User: An isoleucine on one helix of my target sits among the binder's aromatic rings. The target is a carrier domain-containing protein from Pseudomonas, and the binder is a nanobody, numbered sequentially along its chain.

Target: MEDKVLKLIEEAMEADEGTLSKGQSLDWDSIAVLTFMSLANERLDKNLSANRLNACKSVDDVIGLVTES

Starting binder: QVQLVESGGGLVQTGDSLRLSCAASGRTEGAIFIGWFRQAPGKERELVAAILIRIGVAYYADFAKGRFTISRDNAKNMLYLRMSSLKPEDTAVYYCAAFFFEKTGRTTERYDYWGQGTQVTVSS

A model of the two together, with the target as the first chain:
């Protein structure tokens, strides 16, 4: 699950595969957040809160958010 | 190809309400989201509100929560932004935009369409 989420974050940010790591600080804009929400729904069957995603500060925070729901 | 045309901007006073409209032509059903952005002089363009097309859920920037409502009329291919309790800091050009997602090989690319913008000016 964690590697799948990381890959989706990279896709939403238009970063190349393998360029992000789990401990990394996350600096993404609203477009990337909305894109990630759509991808998580489509590929992982997850319905995530944009407010909680915007509060995430790292890749680990996003992984934690996806895996709790 | 999608074309987006905004309307409904104007000069209003603090506390007024205003409804912006966005007429879309072309195929918007494949969009990731469609929404409203704004840009004030000397500032970066910022998201106001969006509808995620697949999920049907609206997203609002913090400054818009409780004051702005985004809605979509699929039959008319229209997107609306109802703004209430307007403040001088809401003065900006407001843009309608639709975002699409395409996976090409090992990379994912977003592409987007934007309207020409409509000016909203809120006087004190």
């Amino acid at each position: 699950m964690e590697d799948k989420v990381l890959k989706l974050i990279e896709e939403a940010m238009e970063a190349d595969e393998g360029t992000l790591s789990k401990g990394q600080s996350l600096d993404w804009d609203s477009i990337a957040v909305l894109t990630f929400m759509s991808l998580a729904n489509e590929r992982l069957d997850k319905n995530l809160s944009a407010n909680r995603l915007n509060a995430c500060k790292s890749v680990d925070d996003v992984i934690g958010l996806v895996t709790e729901s | 190809q999608v074309q987006l045309v905004e309307s409904g901007g104007g000069l209003v006073q603090t506390g007024d309400s205003l409804r912006l409209s966005c007429a879309a032509s072309g195929r918007t059903e494949g969009a990731i989201f469609i929404g409203w952005f704004r840009q004030a002089p000397g500032k970066e363009r910022e998201l106001v509100a969006a509808i995620l097309i697949r999920i049907g859920v609206a997203y609002y920037a913090d400054f818009a929560k409780g004051r702005f409502t985004i809605s979509r009329d699929n039959a008319k291919n229209m997107l609306y932004l109802r703004m209430s309790s307007l403040k001088p800091e809401d003065t900006a050009v407001y843009y309608c935009a639709a975002f699409f997602f395409e996976k090409t090989g090992r990379t994912t690319e977003r592409y987007d369409y934007w309207g020409q913008g409509t000016q909203v000016t809120v006087s004190s």

How should I read each step?

Advisor: Every structure and binding effect here is a computational prediction, not a measurement. Each step is compared with the parent, the best design so far.

User: The first substitution is T108Q in CDR3, where the threonine hydrogen-bonds to target E11. How is the thermodynamic favourability of binding affected?

Advisor: It is predicted to be essentially unaffected, so the parent stays. The glutamine bonds to target R43 instead, apparently an even trade.

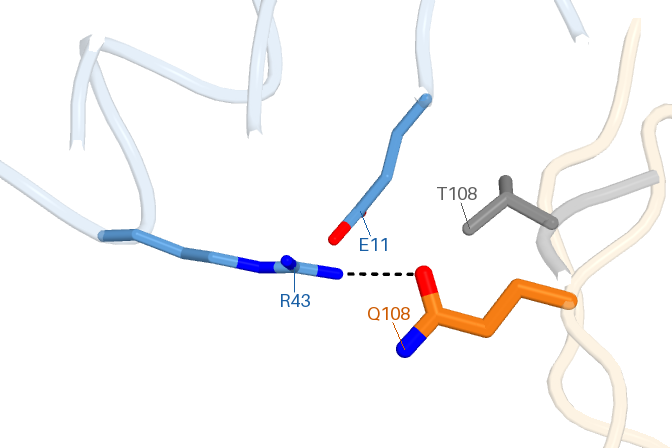
T108Q with target E11 and R43, showing the old side chain in gray, the new in orange and target residues in blue. In every panel, a dashed line is a polar contact in that particular model; the text goes by what most predictions agree on, which may be fewer bonds.

User: L52 in CDR2 rests against target L34 and M37. Tighter or looser binding after L52R?

Advisor: Much looser, by prediction, so leucine stays. No reliable bound structure emerges, but a long, charged side chain probably fits poorly against these nonpolar residues.

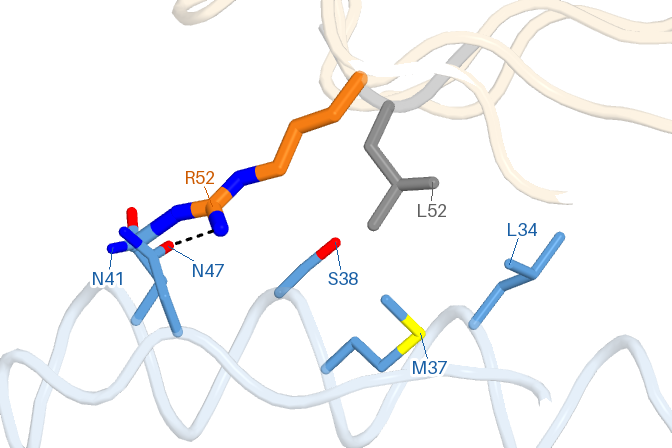
L52R with target L34, M37, S38, N41 and N47.

User: R54 in CDR2 hydrogen-bonds to target N41 and lies against E42. Should R54Q bind worse than the parent?

Advisor: No, it is expected to bind about the same, and is not adopted. The glutamine makes no lasting contact, while binder R110 gains a hydrogen bond to target T35. The arginine's contacts seem dispensable or compensated.

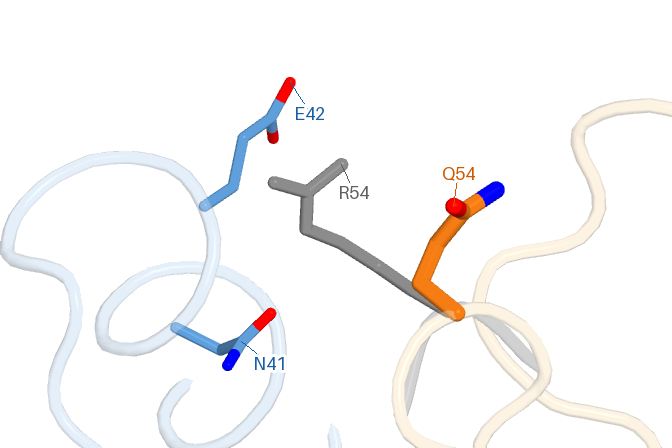
R54Q with target N41 and E42.

User: F33 in CDR1 touches target I31 and L34, and binder T108 bonds to target E11. Is F33Q with T108D likely to harm binding?

Advisor: Yes, the pair is predicted to be harmful and is dropped. The binder's placement becomes uncertain. Losing a ring from the hydrophobic patch could hurt, as could putting an acid near E11, and this step cannot separate the two.

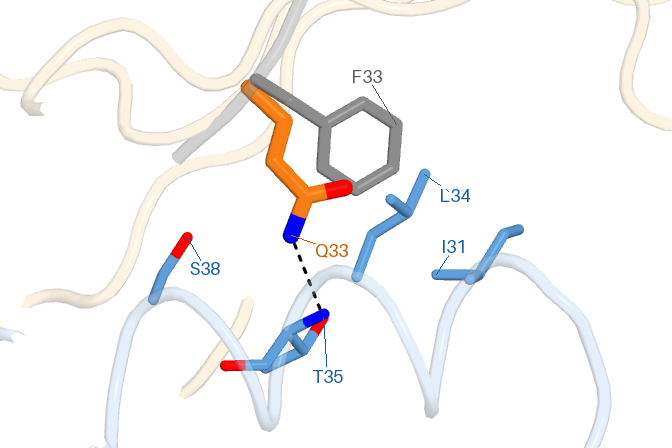
F33Q with target I31, L34, T35 and S38.

User: R110 in CDR3 touches target I31 and E14, holding the latter by a salt bridge and a backbone hydrogen bond. What does R110K do to the favourability of binding?

Advisor: Computed favourability hardly moves, and arginine stays. Lysine keeps the salt bridge and bonds to the backbone of target A12, suggesting that either positive side chain can serve.

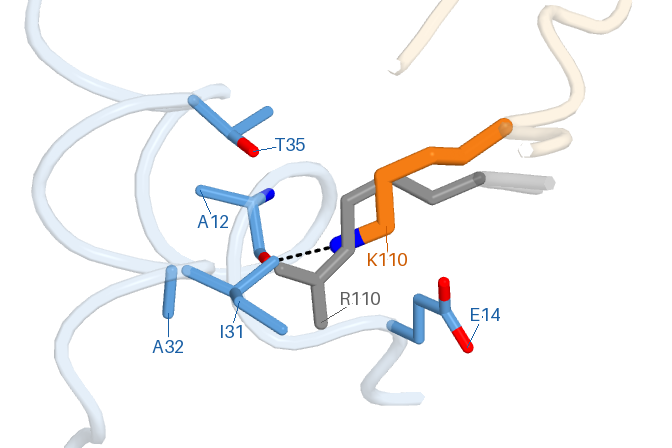
R110K with target A12, E14, I31, A32 and T35.

User: I32 in CDR1 leans on target T35. Tighter or looser after I32V?

Advisor: Neither, really, in the prediction, so the parent stands. Valine only grazes target T35 and S38, and binder F101 loses contact with target L39. Slightly lighter packing seems tolerable here.

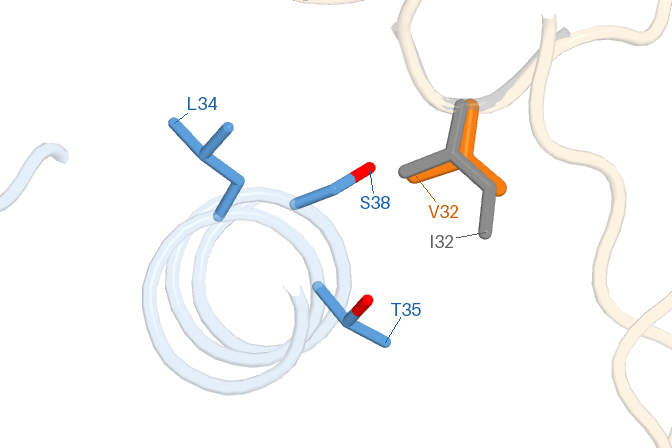
I32V with target L34, T35 and S38.

User: F101 in CDR3 sits against target T35 and L39. Should the F101L variant bind worse than the parent?

Advisor: No, it is predicted to bind better, and becomes the parent. Leucine touches the same residues, and binder R106 gains a salt bridge to target E17. The smaller side chain may let the loop settle more comfortably.

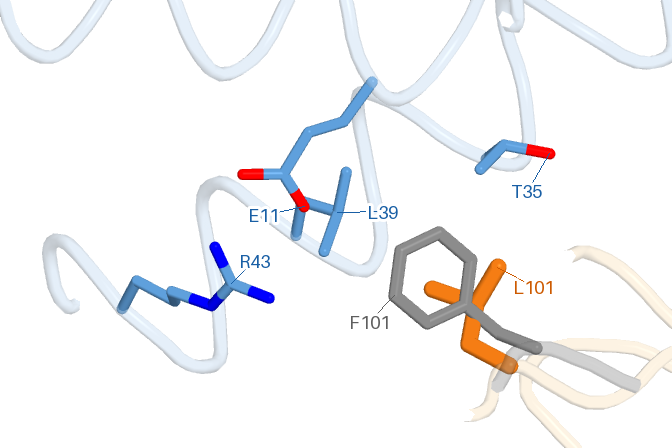
F101L with target E11, T35, L39 and R43.

User: Is F33K, replacing the CDR1 ring on target I31 and L34, likely to be harmful?

Advisor: Yes, the predicted harm is large, so phenylalanine stays. The variant cannot be placed with confidence. Lysine probably sacrifices hydrophobic packing while bringing a charge onto a nonpolar surface.

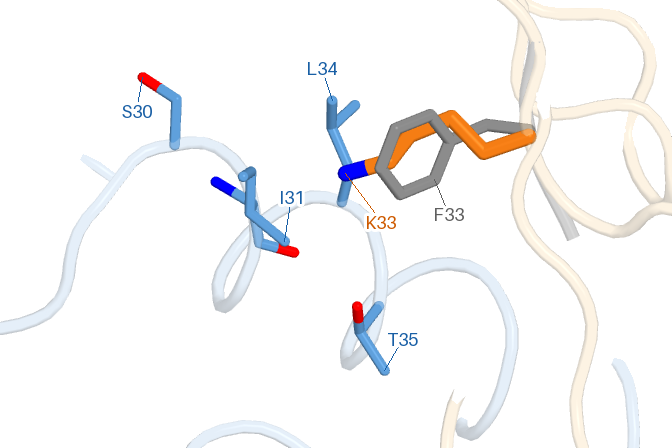
F33K laid onto the parent's pose, with target S30, I31, L34 and T35.

User: E109 in CDR3 has no stable contact with the target. How does E109R affect the favourability of binding?

Advisor: It goes up in the prediction, and E109R is carried forward. The arginine finds no steady partner either, and the bridge from binder R106 to target E17 disappears, so contacts do not explain the gain. Longer-range attraction to the acidic target is one possibility.

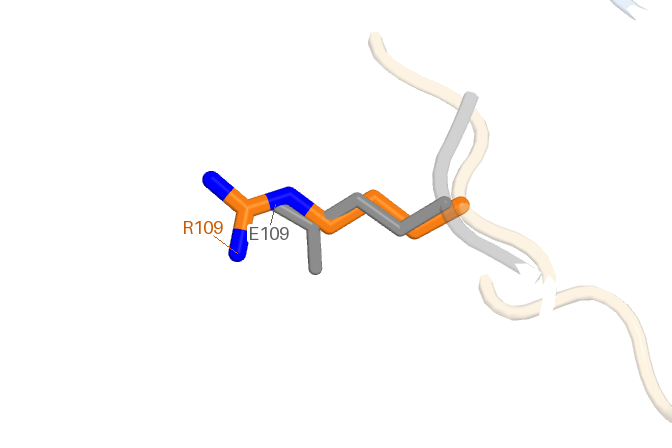
E109R, with no target residue close enough to be drawn.

User: Back in CDR2, L52 contacts target L34 and M37. Tighter or looser after L52Y?

Advisor: Far looser, as modelled, and it is discarded. Tyrosine still touches both and reaches target S38, so added contact need not mean a better fit. Its bulk and hydroxyl may suit this spot poorly.

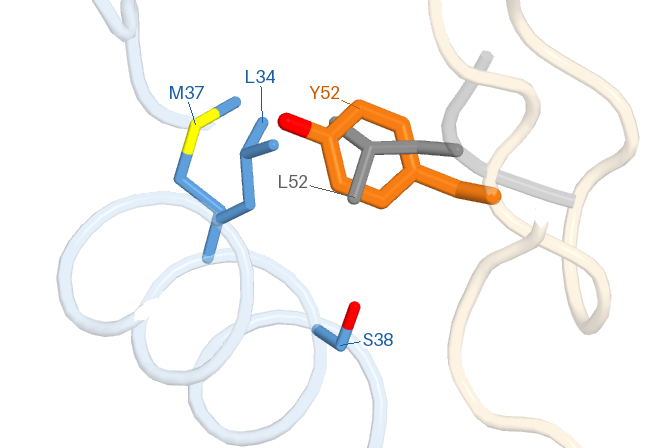
L52Y with target L34, M37 and S38.

User: Binder I32 now touches target T35 and S38, while binder R54 engages target N41 and E42. Should I32L with R54M bind worse than the parent?

Advisor: Yes, far worse by prediction, so neither is kept. Leucine retains its neighbours, but methionine has no lasting contact. Binder L52 also comes away from target L34, and binder T108 and R110 lose their hydrogen bonds to target E11 and T35. The interface seems broadly disturbed, though neither substitution can be blamed alone.

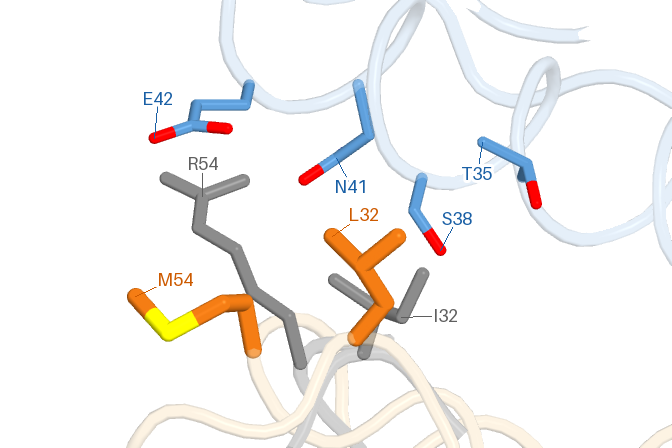
I32L and R54M with target T35, S38, N41 and E42.

User: In CDR3, F99 lies on target I31, and T107 has no steady partner. Is F99Y with T107R likely to be harmful?

Advisor: No, it is predicted to be beneficial, and both join the parent. Tyrosine stays on I31, and arginine forms a salt bridge with target D16. Binder L101 regains target T35, while binder L47 leaves target S30 and binder Y59 loses its hydrogen bond to target N54. The new bridge is a plausible cause, but neither substitution is tested alone.

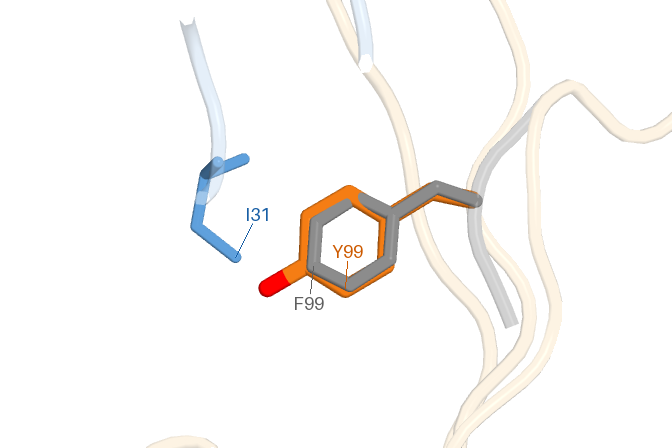
F99Y with target I31.

User: Binder T108 now both touches and hydrogen-bonds to target E11. How does favourability respond to T108Y?

Advisor: Computed favourability goes down, so threonine stays. Tyrosine touches E11 without the bond, and binder R110 loses its bond to target T35, although binder R106 bridges to target E17 again. Since glutamine is tolerated without bonding to E11, the ring's bulk may be the problem.

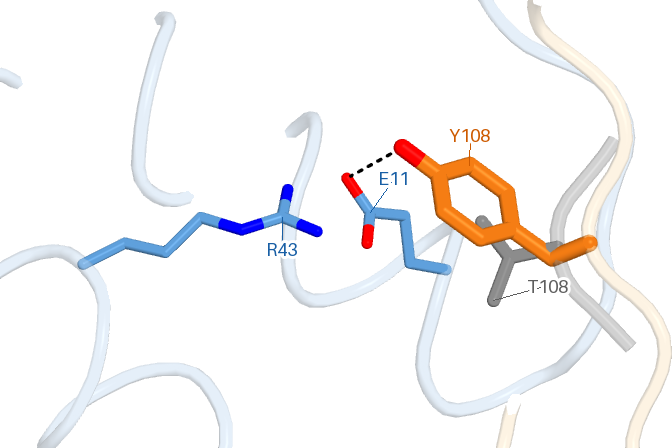
T108Y with target E11 and R43.

User: Tighter or looser after R54W, replacing the CDR2 arginine that meets target N41 and E42?

Advisor: Looser, the prediction says, and the parent is unchanged. Tryptophan lies on target S38 and E42 without bonding to N41. Among other shifts, binder R107 trades its bridge to target D16 for a bond to the backbone of A15, and binder L101 leaves target T35. The large ring may nudge the whole binder.

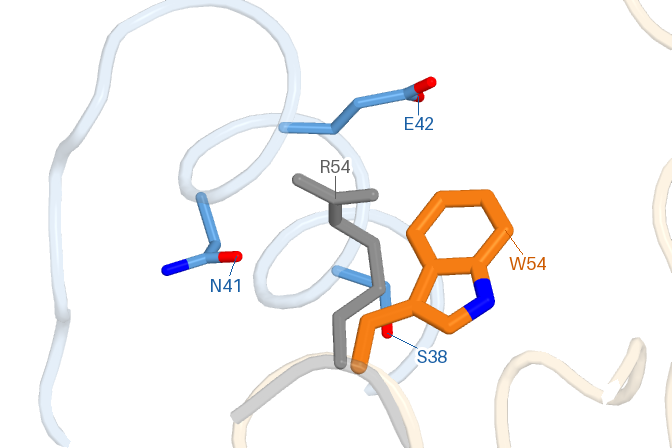
R54W with target S38, N41 and E42.

User: Binder L101 contacts target T35 and L39. Should L101W bind worse than the parent?

Advisor: Yes, it is expected to bind worse, so leucine remains. Tryptophan keeps both contacts, and binder I32 loses target S38, though some contacts form elsewhere. With leucine ahead of both phenylalanine and tryptophan, this position appears to prefer a smaller, nonaromatic side chain.

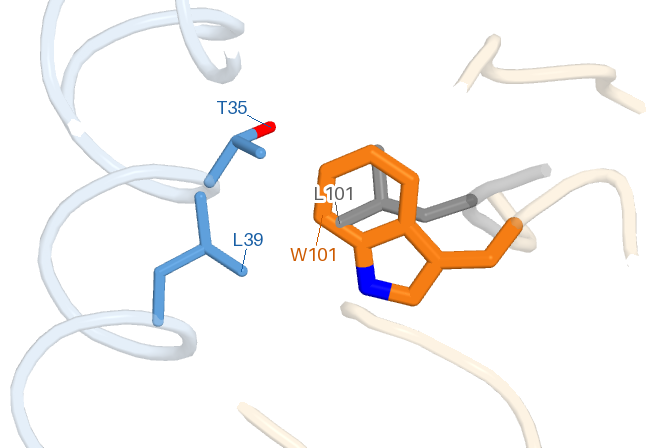
L101W with target T35 and L39.

User: L52Y comes up again on the current parent, replacing the leucine against target L34 and M37. Is it likely to be harmful here?

Advisor: Yes, severely so in the prediction, and it is dropped again. This time no dependable bound arrangement emerges. The CDR3 changes apparently do nothing to accommodate a ring here.

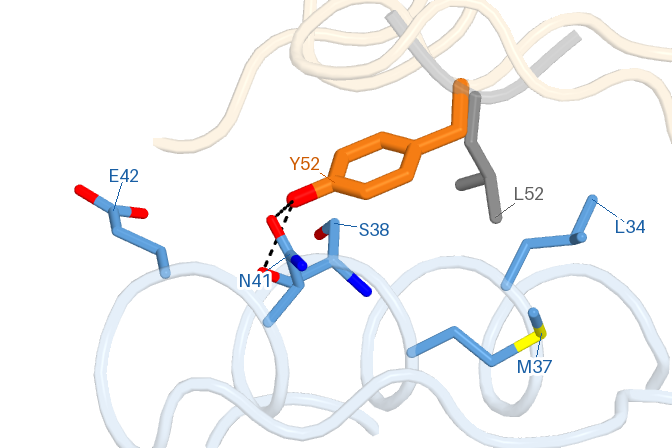
L52Y with target L34, M37, S38, N41 and E42.

User: I55 in CDR2 rests on target N41. How is the favourability of binding affected by I55T?

Advisor: It is predicted to go up, making this the parent. Threonine still touches N41. Binder A50 gains contact with target L34, and binder Y59 switches its hydrogen bond from target S30 to target N54. A small polar residue may suit the asparagine better and let CDR2 sit closer.

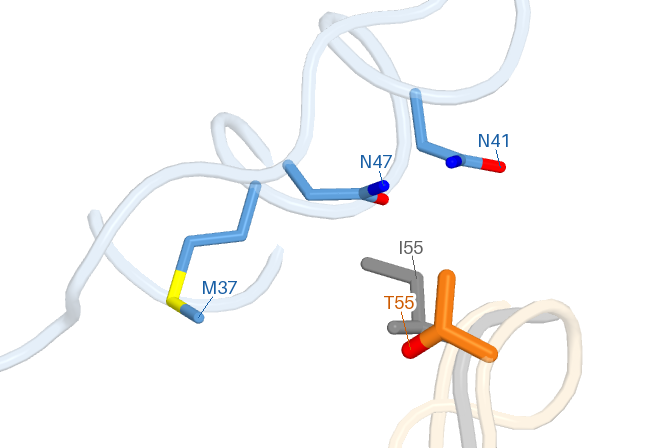
I55T with target M37, N41 and N47.

User: G30 in CDR1 makes no stable contact, and binder T108 touches and bonds to target E11. Tighter or looser after G30S with T108L?

Advisor: Neither, really, as computed, so the pair is left out. Serine finds no steady partner, leucine touches E11 without a hydrogen bond, and binder L52 reaches target S38. The E11 bond again looks optional, unless the serine masks a cost.

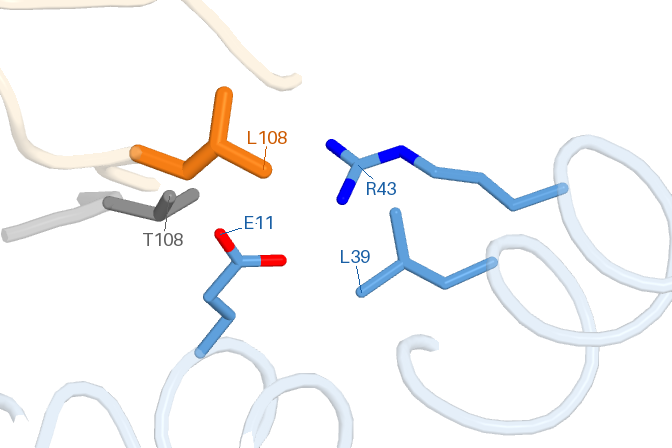
T108L with target E11, L39 and R43.

User: Which design is best overall?

Advisor: The one carrying I55T, F99Y, F101L, T107R and E109R. It is predicted to bind far better than the start, and its interface is modelled with confidence.

Final binder: QVQLVESGGGLVQTGDSLRLSCAASGRTEGAIFIGWFRQAPGKERELVAAILIRTGVAYYADFAKGRFTISRDNAKNMLYLRMSSLKPEDTAVYYCAAYFLEKTGRRTRRYDYWGQGTQVTVSS

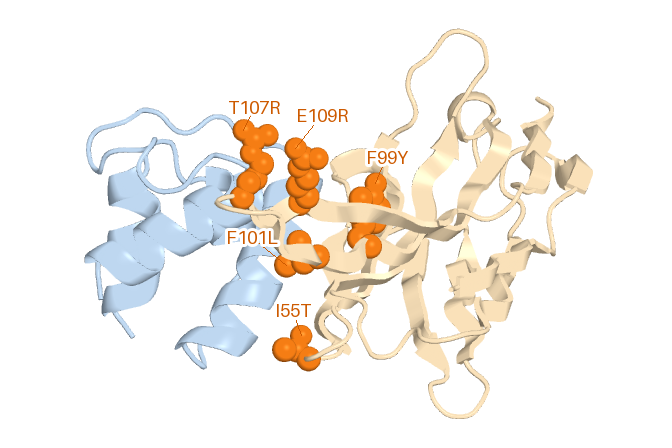
The final complex, with the target pale blue, the binder pale orange and side chains that differ from the start as orange spheres.

User: What does this target want from a binder?

Advisor: The predictions favor closely fitted hydrophobic cover for its helical face. Binder F33, Y99 and framework F37 put rings on target I31, binder L52 meets target L34 and M37, and binder L101 meets target T35 and L39. Leucine is the best residue tried at both 52 and 101.

Around that core, they favor a small polar residue at binder 55 beside target N41, with binder Y59 and K65 bonding to target N54 and N51. They also favor a more positive CDR3: binder R110 pairs with target E14, R109 helps without steady contact, and binder R107 pairs with target D16, though its benefit is seen only alongside F99Y.

They argue against charged replacements like lysine at binder 33 or arginine at 52, and against bulky rings at 52, 54, 101 and 108, even where those rings still touch the target.